# Substitutions in an antibody Fv against an Asgard lipoate–protein ligase

The binder covers a surface made of a β-strand edge, neighboring loops with aromatic and proline residues, and the acidic start of a helix. The target is a lipoate–protein ligase from the Asgard group, possibly a single domain of it. All structures and binding effects here are computed, and none is measured.

Target sequence: MKTARVRTKKGVIEVELLLSEGKIEQISLTGDFFVYPEDSLEQFENSLIGVPINKEALSEVIAAFYSKQQFLTPGITVEDWVTVIFQAANS

Starting Fv: VH: QVQLQESGPGLVKPSETLSVTCTVSGGSVDDDAYLWGWIRQPPGKGLEWIGSIVVEESTVYNPSLKSRVTISVDTSKNQFSLKLSSVTAADTAVYYCAREGNGYKFTFRGPQSVYEIHWGQGTLVTVSS VL: DIQMTQSPSTLSASVGDSVTITCRASQSIRSRLAWYQQKPGKAPKLLIYKASNLQSGVPSRFSGSGSGTEFTLTISSLQPDDFATYYCQQSYGFPFTFGQGTKLEIK

In silico complex, binder last:
């Protein structure tokens, strides 16, 4: 499992990442932040399974999740998630 | 300790706009990642979530009320407010404000899931001619 | 919307009894359920969060269980202070929704 941590405007996000053939096989998102509603983070993790480690692909999937879901993550941007995932992939 | 106190008009005429304000002390509306919400309870009945706001980011409304409801924040007064337009007698209720936190916090054992909520005492608003 | 249905609507019991209140969700909410106690003229008081976690300051005679679609609140050895109305609430998805309530009355 690869890990990384990124400071956000209002907190910290942390990732544990397992890759298979350059794609996300397992991902766990934790840290010091708030998220609403309670189960949306798990849905978000699931949406990332199978996504290649590519900044454009990650940005597209993550932005789509925010646009399709009532997913509130105060002080955390799409770029923050992309950064932490990419940093973990290269750790 | 955070404290929330509602203030409102007591009486609103049908078709007008109902307005309730929540004054926050012991915490700040603009420095926190909390969900600042409104819940109502018609006399003798159950609870209905109206909507909530993450300050400077987003607002989420109950779809049943979305067309008539606005939640706003006044950071200079440390307040957030509810406006409900075109009211009828069905909008008579005790209106509660609340601050909710859900997520993760670092502890000496790593990130731990957390949940907290604080309610105001409620204020009755009656819709009547 | 996720509907929450409580049963019974009214429950009569005596001091010292044990009672169980049931809450059912219209779809799985995993363990994302809270239980509240409310007394007349007061705001709801959180008792249990995430189905089974006892809120700080709440007596241990209160307990919660369940996951998925069926949840229970158990109050053992009822005290006079426990006669109130109880609500479940899901926080699994927006809009947040409450059960219709269970009034626990003294027999």

Numbering is sequential along each chain, not by an antibody scheme. Binder residues are labeled heavy-chain or light-chain, and unlabeled contact partners belong to the target. Each mutant is compared with the parent, the best design up to that point.

## Light-chain S91F+F94N

Light-chain S91 makes a backbone hydrogen bond with target E38, and light-chain F94 rests against Y36, P37, Q70 and L72. When S91F+F94N is introduced, predicted binding is greatly weakened. No reliable placement emerges, so new contacts cannot be read. Crowding and lost hydrophobic cover are both possible causes.

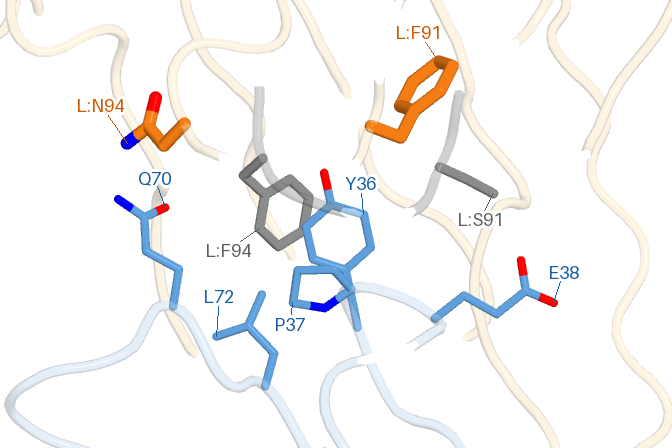
Light-chain S91F+F94N near target Y36, P37, E38, Q70 and L72, with old side chains gray, new ones orange and target residues blue. Here and below, any dashes link polar atoms that lie close in one sampled model; the discussion ignores those that don't recur across predictions.

## Light-chain Y92F+F94K

Light-chain Y92 touches and hydrogen-bonds to target D39, while light-chain F94 covers the Y36 patch. Carrying Y92F+F94K, the modeled complex appears far less stable than the parent. Its arrangement is again uncertain. A charge on a largely nonpolar patch may be costly, but so may the missing hydroxyl.

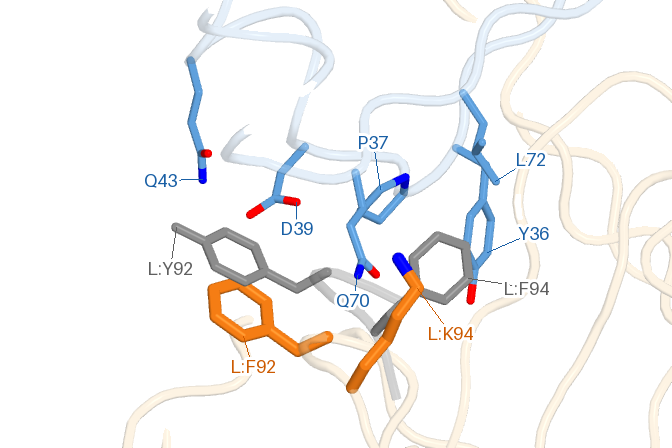
Light-chain Y92F+F94K near target Y36, P37, D39 and L72.

## Heavy-chain A33D+L35Y

Heavy-chain A33 lies against target F34 and bonds to Y36 through its backbone, and heavy-chain L35 also contacts Y36. The predicted consequence of A33D+L35Y is a large loss of binding. With no dependable structure, I can only suspect that charge or bulk fits poorly beside these rings.

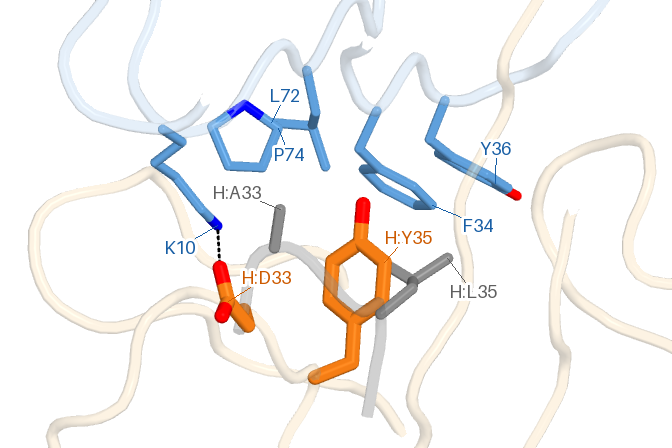
Heavy-chain A33D+L35Y near target F34, Y36 and L72.

## Heavy-chain V55G+Y104L

Heavy-chain V55 has no consistent target contact. Heavy-chain Y104 lies against T30, F33 and L41 and pairs backbones with F33. Predicted binding strength for V55G+Y104L is far higher than for the parent, and this mutant becomes the new parent.

The binder shifts, and its CDR-H3 loop slides along the target strand by two residues. Heavy-chain L104 pairs with the V35 backbone and contacts E38, heavy-chain F106 takes the tyrosine's old site, and heavy-chain F108 reaches R5 and V12. Heavy-chain G55 grazes K10 and P74, while heavy-chain D32 gains F34, Y36 and P74. Some contacts disappear, including the bond from heavy-chain N102 to V35. The new register probably fits better, though this mutant cannot divide the credit between its substitutions.

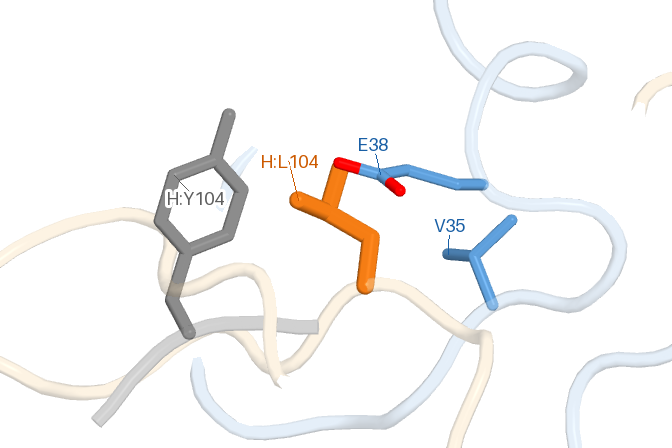
Heavy-chain Y104L near target V35 and E38, with the old binder laid onto the new pose.

## Heavy-chain Y61H

Heavy-chain Y61 only brushes target Q70. When Y61H is introduced, predicted binding is essentially unchanged, and the parent stays. Histidine is just as peripheral, which likely explains the indifference.

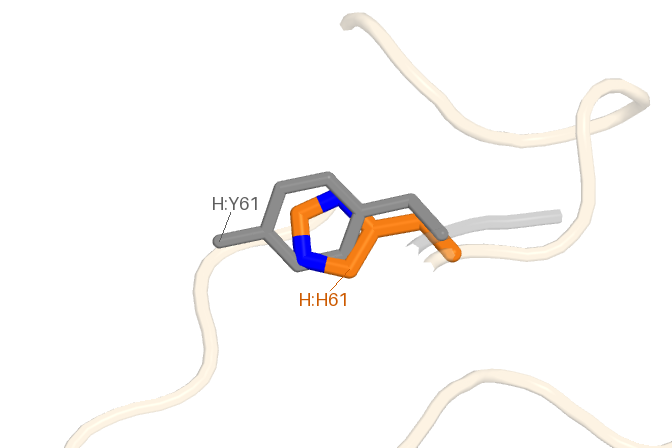
Heavy-chain Y61H, with no target residue close enough to draw.

## Heavy-chain G55W

Heavy-chain G55 sits at the fringe of target K10 and P74. Carrying G55W, the modeled complex appears less stable than the parent. Tryptophan merely skims K10, while heavy-chain contacts with F34 and Y36 and the salt bridge from light-chain K50 to E38 are lost. Its bulk may nudge the binder out of position.

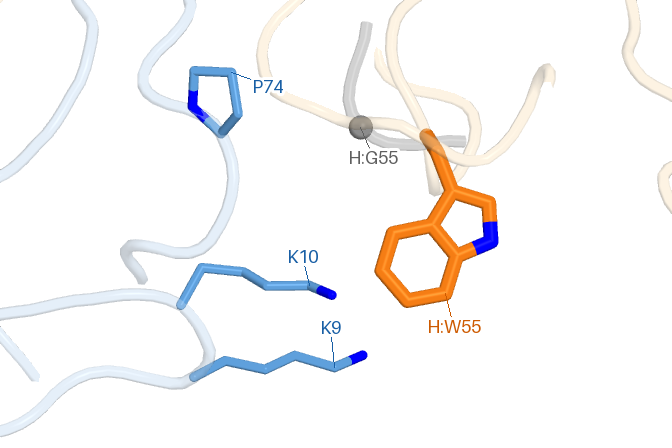
Heavy-chain G55W near target K9, K10 and P74.

## Heavy-chain F106V

Heavy-chain F106 contacts target T30, F33 and L41 and pairs backbones with F33. The predicted effect of F106V on complex formation is a large gain, and the substitution is carried forward. Valine keeps all these contacts, and heavy-chain L104 now reaches L41. A compact β-branched residue probably suits the strand pairing and leaves its neighbor room.

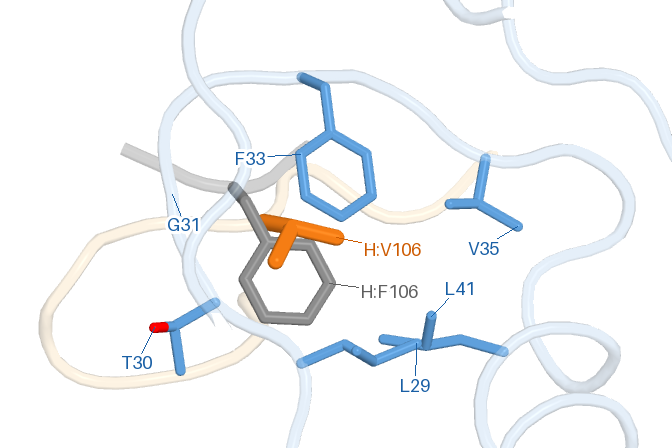
Heavy-chain F106V near target T30, F33, V35 and L41.

## Light-chain R32N

Light-chain R32 forms salt bridges with target E38 and D39. Predicted binding strength for R32N is level with the parent, which is retained. Asparagine makes a hydrogen bond to D39 instead. The bridges may be worth little once the cost of displacing water is paid.

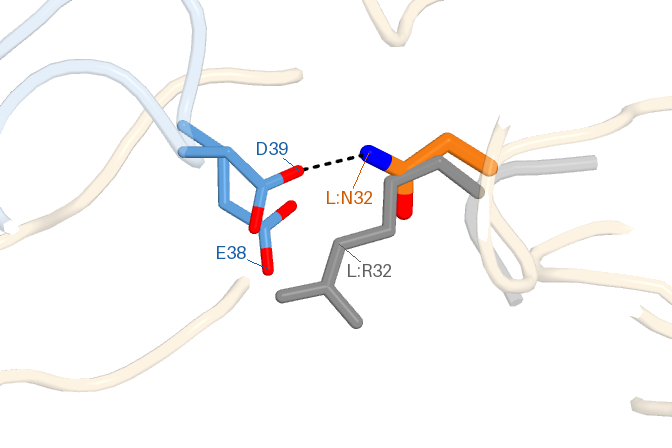
Light-chain R32N near target E38 and D39.

## Heavy-chain N102P

Heavy-chain N102 makes only glancing contact with target Y36 and E38. When N102P is introduced, predicted binding is weakened. Proline stays marginal, also brushing P37, so the contacts do not explain the loss. It may constrain the loop unfavorably.

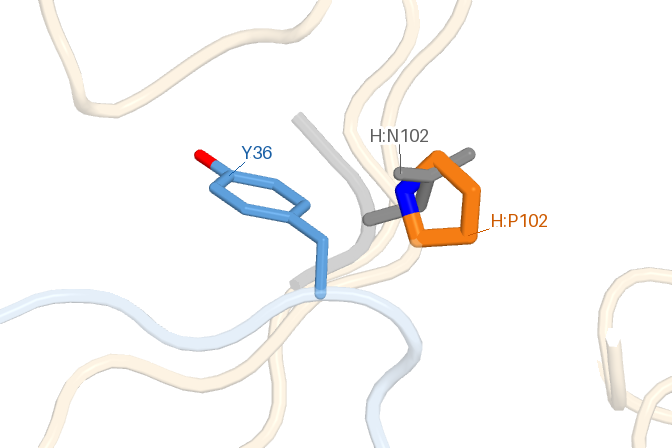
Heavy-chain N102P near target Y36.

## Heavy-chain F108W + light-chain Y92Q

Heavy-chain F108 covers target R5, V12, E14 and G31 and pairs backbones with G31. Light-chain Y92 leans on D39. Carrying both substitutions, the modeled complex appears less stable than the parent. Tryptophan keeps the same partners and glutamine hydrogen-bonds to D39, but heavy-chain T107 loses its backbone bond to G31. The strand pairing may be fraying, though either substitution could be responsible.

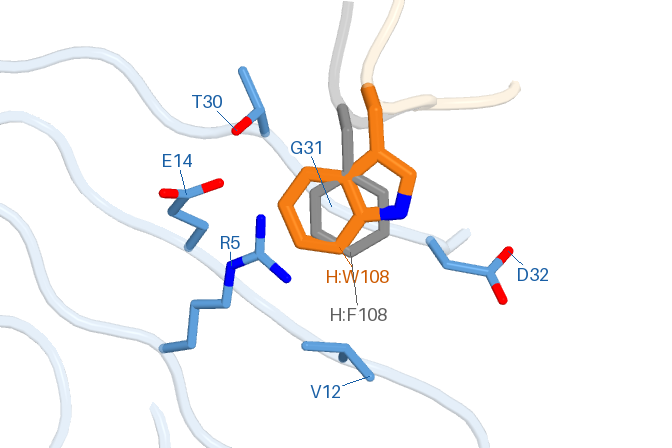
Heavy-chain F108W near target R5, V12, E14 and G31.

## Heavy-chain S58Y

Heavy-chain S58 scarcely reaches target L72. S58Y makes no real difference to predicted complex formation and is not kept. Tyrosine meets P74 and hydrogen-bonds to the G75 backbone, while heavy-chain V54 loses L72. These changes plausibly cancel.

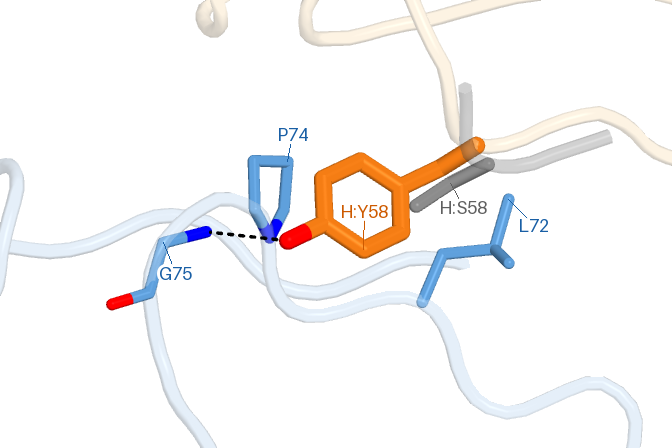
Heavy-chain S58Y near target L72, P74 and G75.

## Light-chain F94M

Light-chain F94 spans target Y36, P37, Q70 and L72. Predicted binding strength for F94M matches the parent, which stays. Methionine retains Y36 and Q70 and adds a backbone hydrogen bond to Q70. Since asparagine and lysine appeared in much poorer double mutants, hydrophobic character may matter more here than a ring.

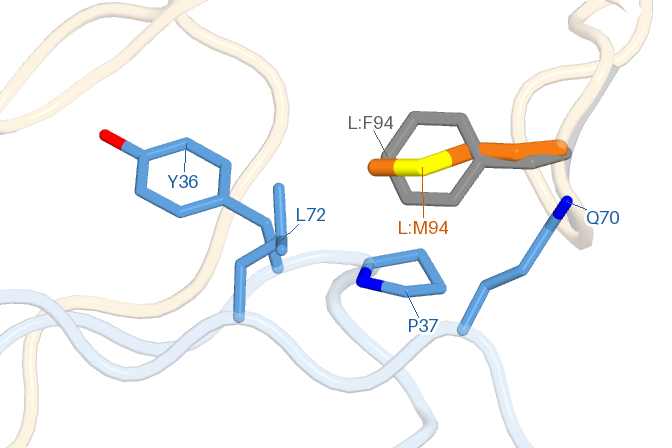
Light-chain F94M near target Y36, P37, Q70 and L72.

## Heavy-chain A33I+L35W

Heavy-chain A33 contacts target F34 and bonds to Y36 through its backbone, and heavy-chain L35 rests on Y36. When A33I+L35W is introduced, predicted binding is greatly weakened. Isoleucine keeps F34 and tryptophan reaches both Y36 and L72, but heavy-chain positions 32, 33 and 34 all lose their backbone bonds to Y36. As with A33D+L35Y, larger side chains likely prevent this loop's close approach.

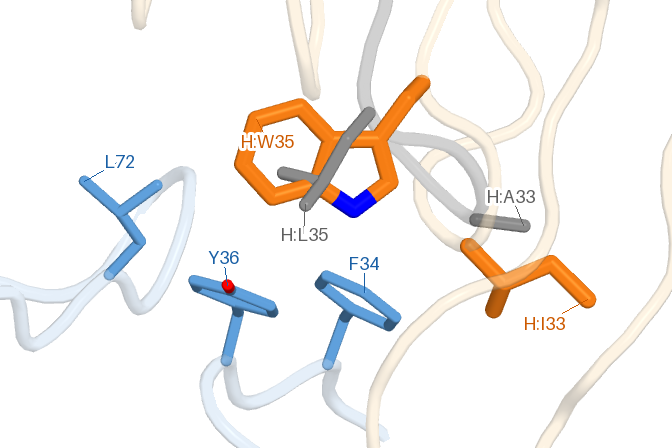
Heavy-chain A33I+L35W near target F34, Y36 and L72.

## Heavy-chain L104T + light-chain R32D

Heavy-chain L104 pairs with the target V35 backbone and contacts E38 and L41. Light-chain R32 bridges to E38 and D39. Carrying both substitutions, the modeled complex appears as stable as the parent, and neither is kept.

Threonine preserves the pairing and nestles against V35, while aspartate sits near the like charges of E38 and D39. Light-chain R30 and Y92 lose D39, and light-chain S91 replaces heavy-chain S113 in bonding to E38. The acidic patch seems forgiving, although one substitution could be masking the other.

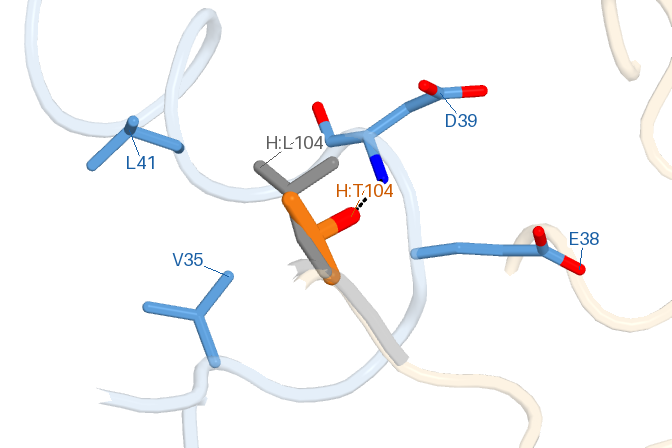
Heavy-chain L104T near target V35, E38, D39 and L41.

## Heavy-chain L104Y

Heavy-chain L104 lies by target V35, E38 and L41, and L104Y restores the starting residue. The predicted consequence for complex formation is a large loss. Tyrosine keeps the V35 backbone bond and touches V35 and E38 but not L41, and heavy-chain K105 gains a salt bridge to target D32. The ring probably fits this site less well than leucine or threonine. This suggests that Y104L contributed to the earlier gain.

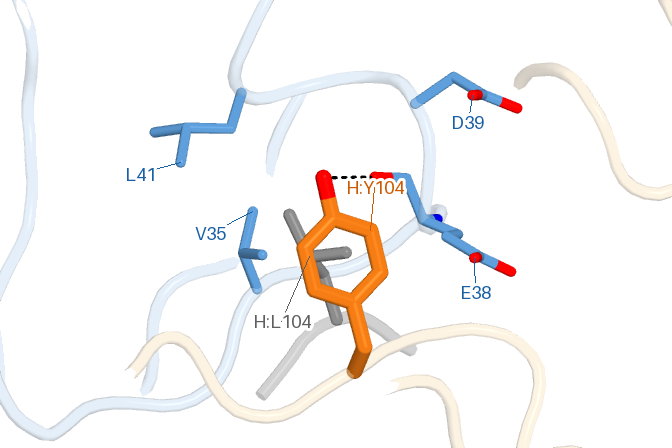
Heavy-chain L104Y near target V35, E38, D39 and L41.

## Heavy-chain Y34I+S113K

Heavy-chain Y34 bonds to target Y36 through its backbone, and heavy-chain S113 hydrogen-bonds to E38. Predicted binding strength for Y34I+S113K is lower than for the parent. Isoleucine keeps the backbone bond, but lysine hardly reaches E38 despite its opposite charge, and heavy-chain T107 loses its bond to G31. Those lost bonds may explain the decline, but neither substitution is tested alone.

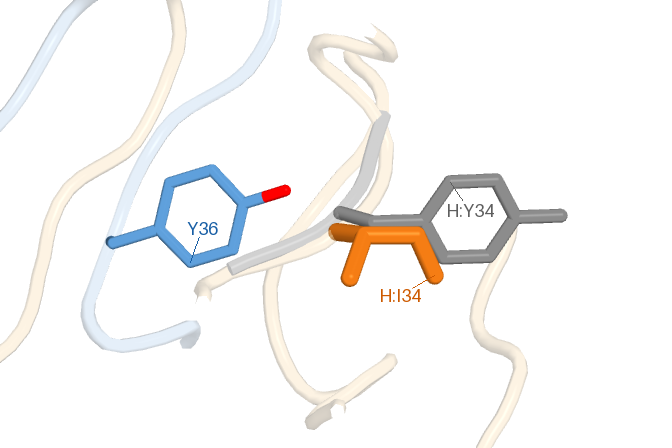
Heavy-chain Y34I near target Y36.

## Heavy-chain D32E + light-chain R32Y

Heavy-chain D32 forms a salt bridge with target K10, contacts P74 and bonds to Y36 through its backbone. Light-chain R32 bridges to E38 and D39. When both substitutions are introduced, predicted binding is weakened. Glutamate keeps those contacts and adds F34, tyrosine lies against E38 and D39 without salt bridges, and heavy-chain V54 loses L72. Because R32N was neutral, the lost bridges alone are an unlikely explanation, and the cause remains unclear.

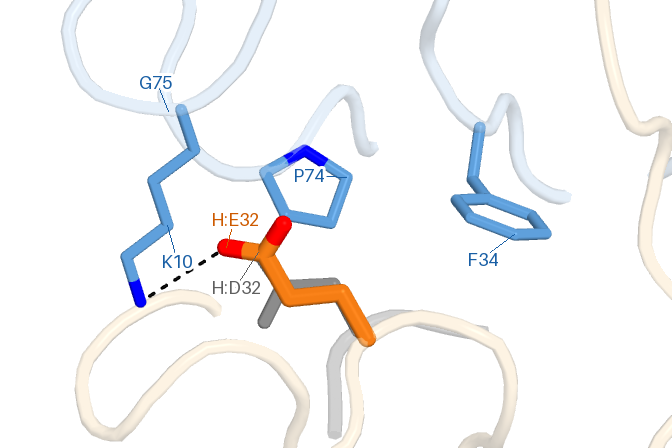
Heavy-chain D32E near target K10, F34, P74 and G75.

## The resulting design and what this target wants

The best design carries heavy-chain V55G+Y104L+F106V and is predicted to bind far better than the starting Fv, with a confidently modeled interface.

Final Fv: VH: QVQLQESGPGLVKPSETLSVTCTVSGGSVDDDAYLWGWIRQPPGKGLEWIGSIVGEESTVYNPSLKSRVTISVDTSKNQFSLKLSSVTAADTAVYYCAREGNGLKVTFRGPQSVYEIHWGQGTLVTVSS VL: DIQMTQSPSTLSASVGDSVTITCRASQSIRSRLAWYQQKPGKAPKLLIYKASNLQSGVPSRFSGSGSGTEFTLTISSLQPDDFATYYCQQSYGFPFTFGQGTKLEIK

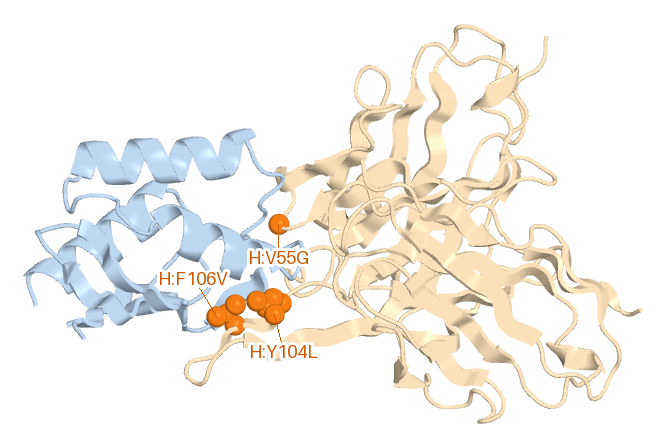
The final complex, with the target pale blue, the binder pale orange and side chains that differ from the start as orange spheres.

The predictions favor a CDR-H3 that pairs backbones with target G31, F33 and V35. Compact side chains suit the surface around L41, with leucine at heavy-chain 104 and valine at heavy-chain 106, and aromatic rings do much worse at both. Heavy-chain F108 covers R5 and V12 at the other end of the pairing.

Target F34 and Y36 form a second anchor, where the predictions favor keeping heavy-chain A33 and L35 and the nearby backbone bonds. Light-chain 94 appears to need a hydrophobic side chain, phenylalanine or methionine, against Y36. Light-chain R30, R32 and K50 complement the acidic E38, D39 and E42, though the charge at light-chain 32 seems dispensable.

The predictions argue against enlarging heavy-chain 33 and 35 together, tryptophan at heavy-chain 55 and proline at heavy-chain 102. Extra contacts at the rim bring no computed benefit in these mutants, and lost backbone hydrogen bonds often accompany weaker predicted binding.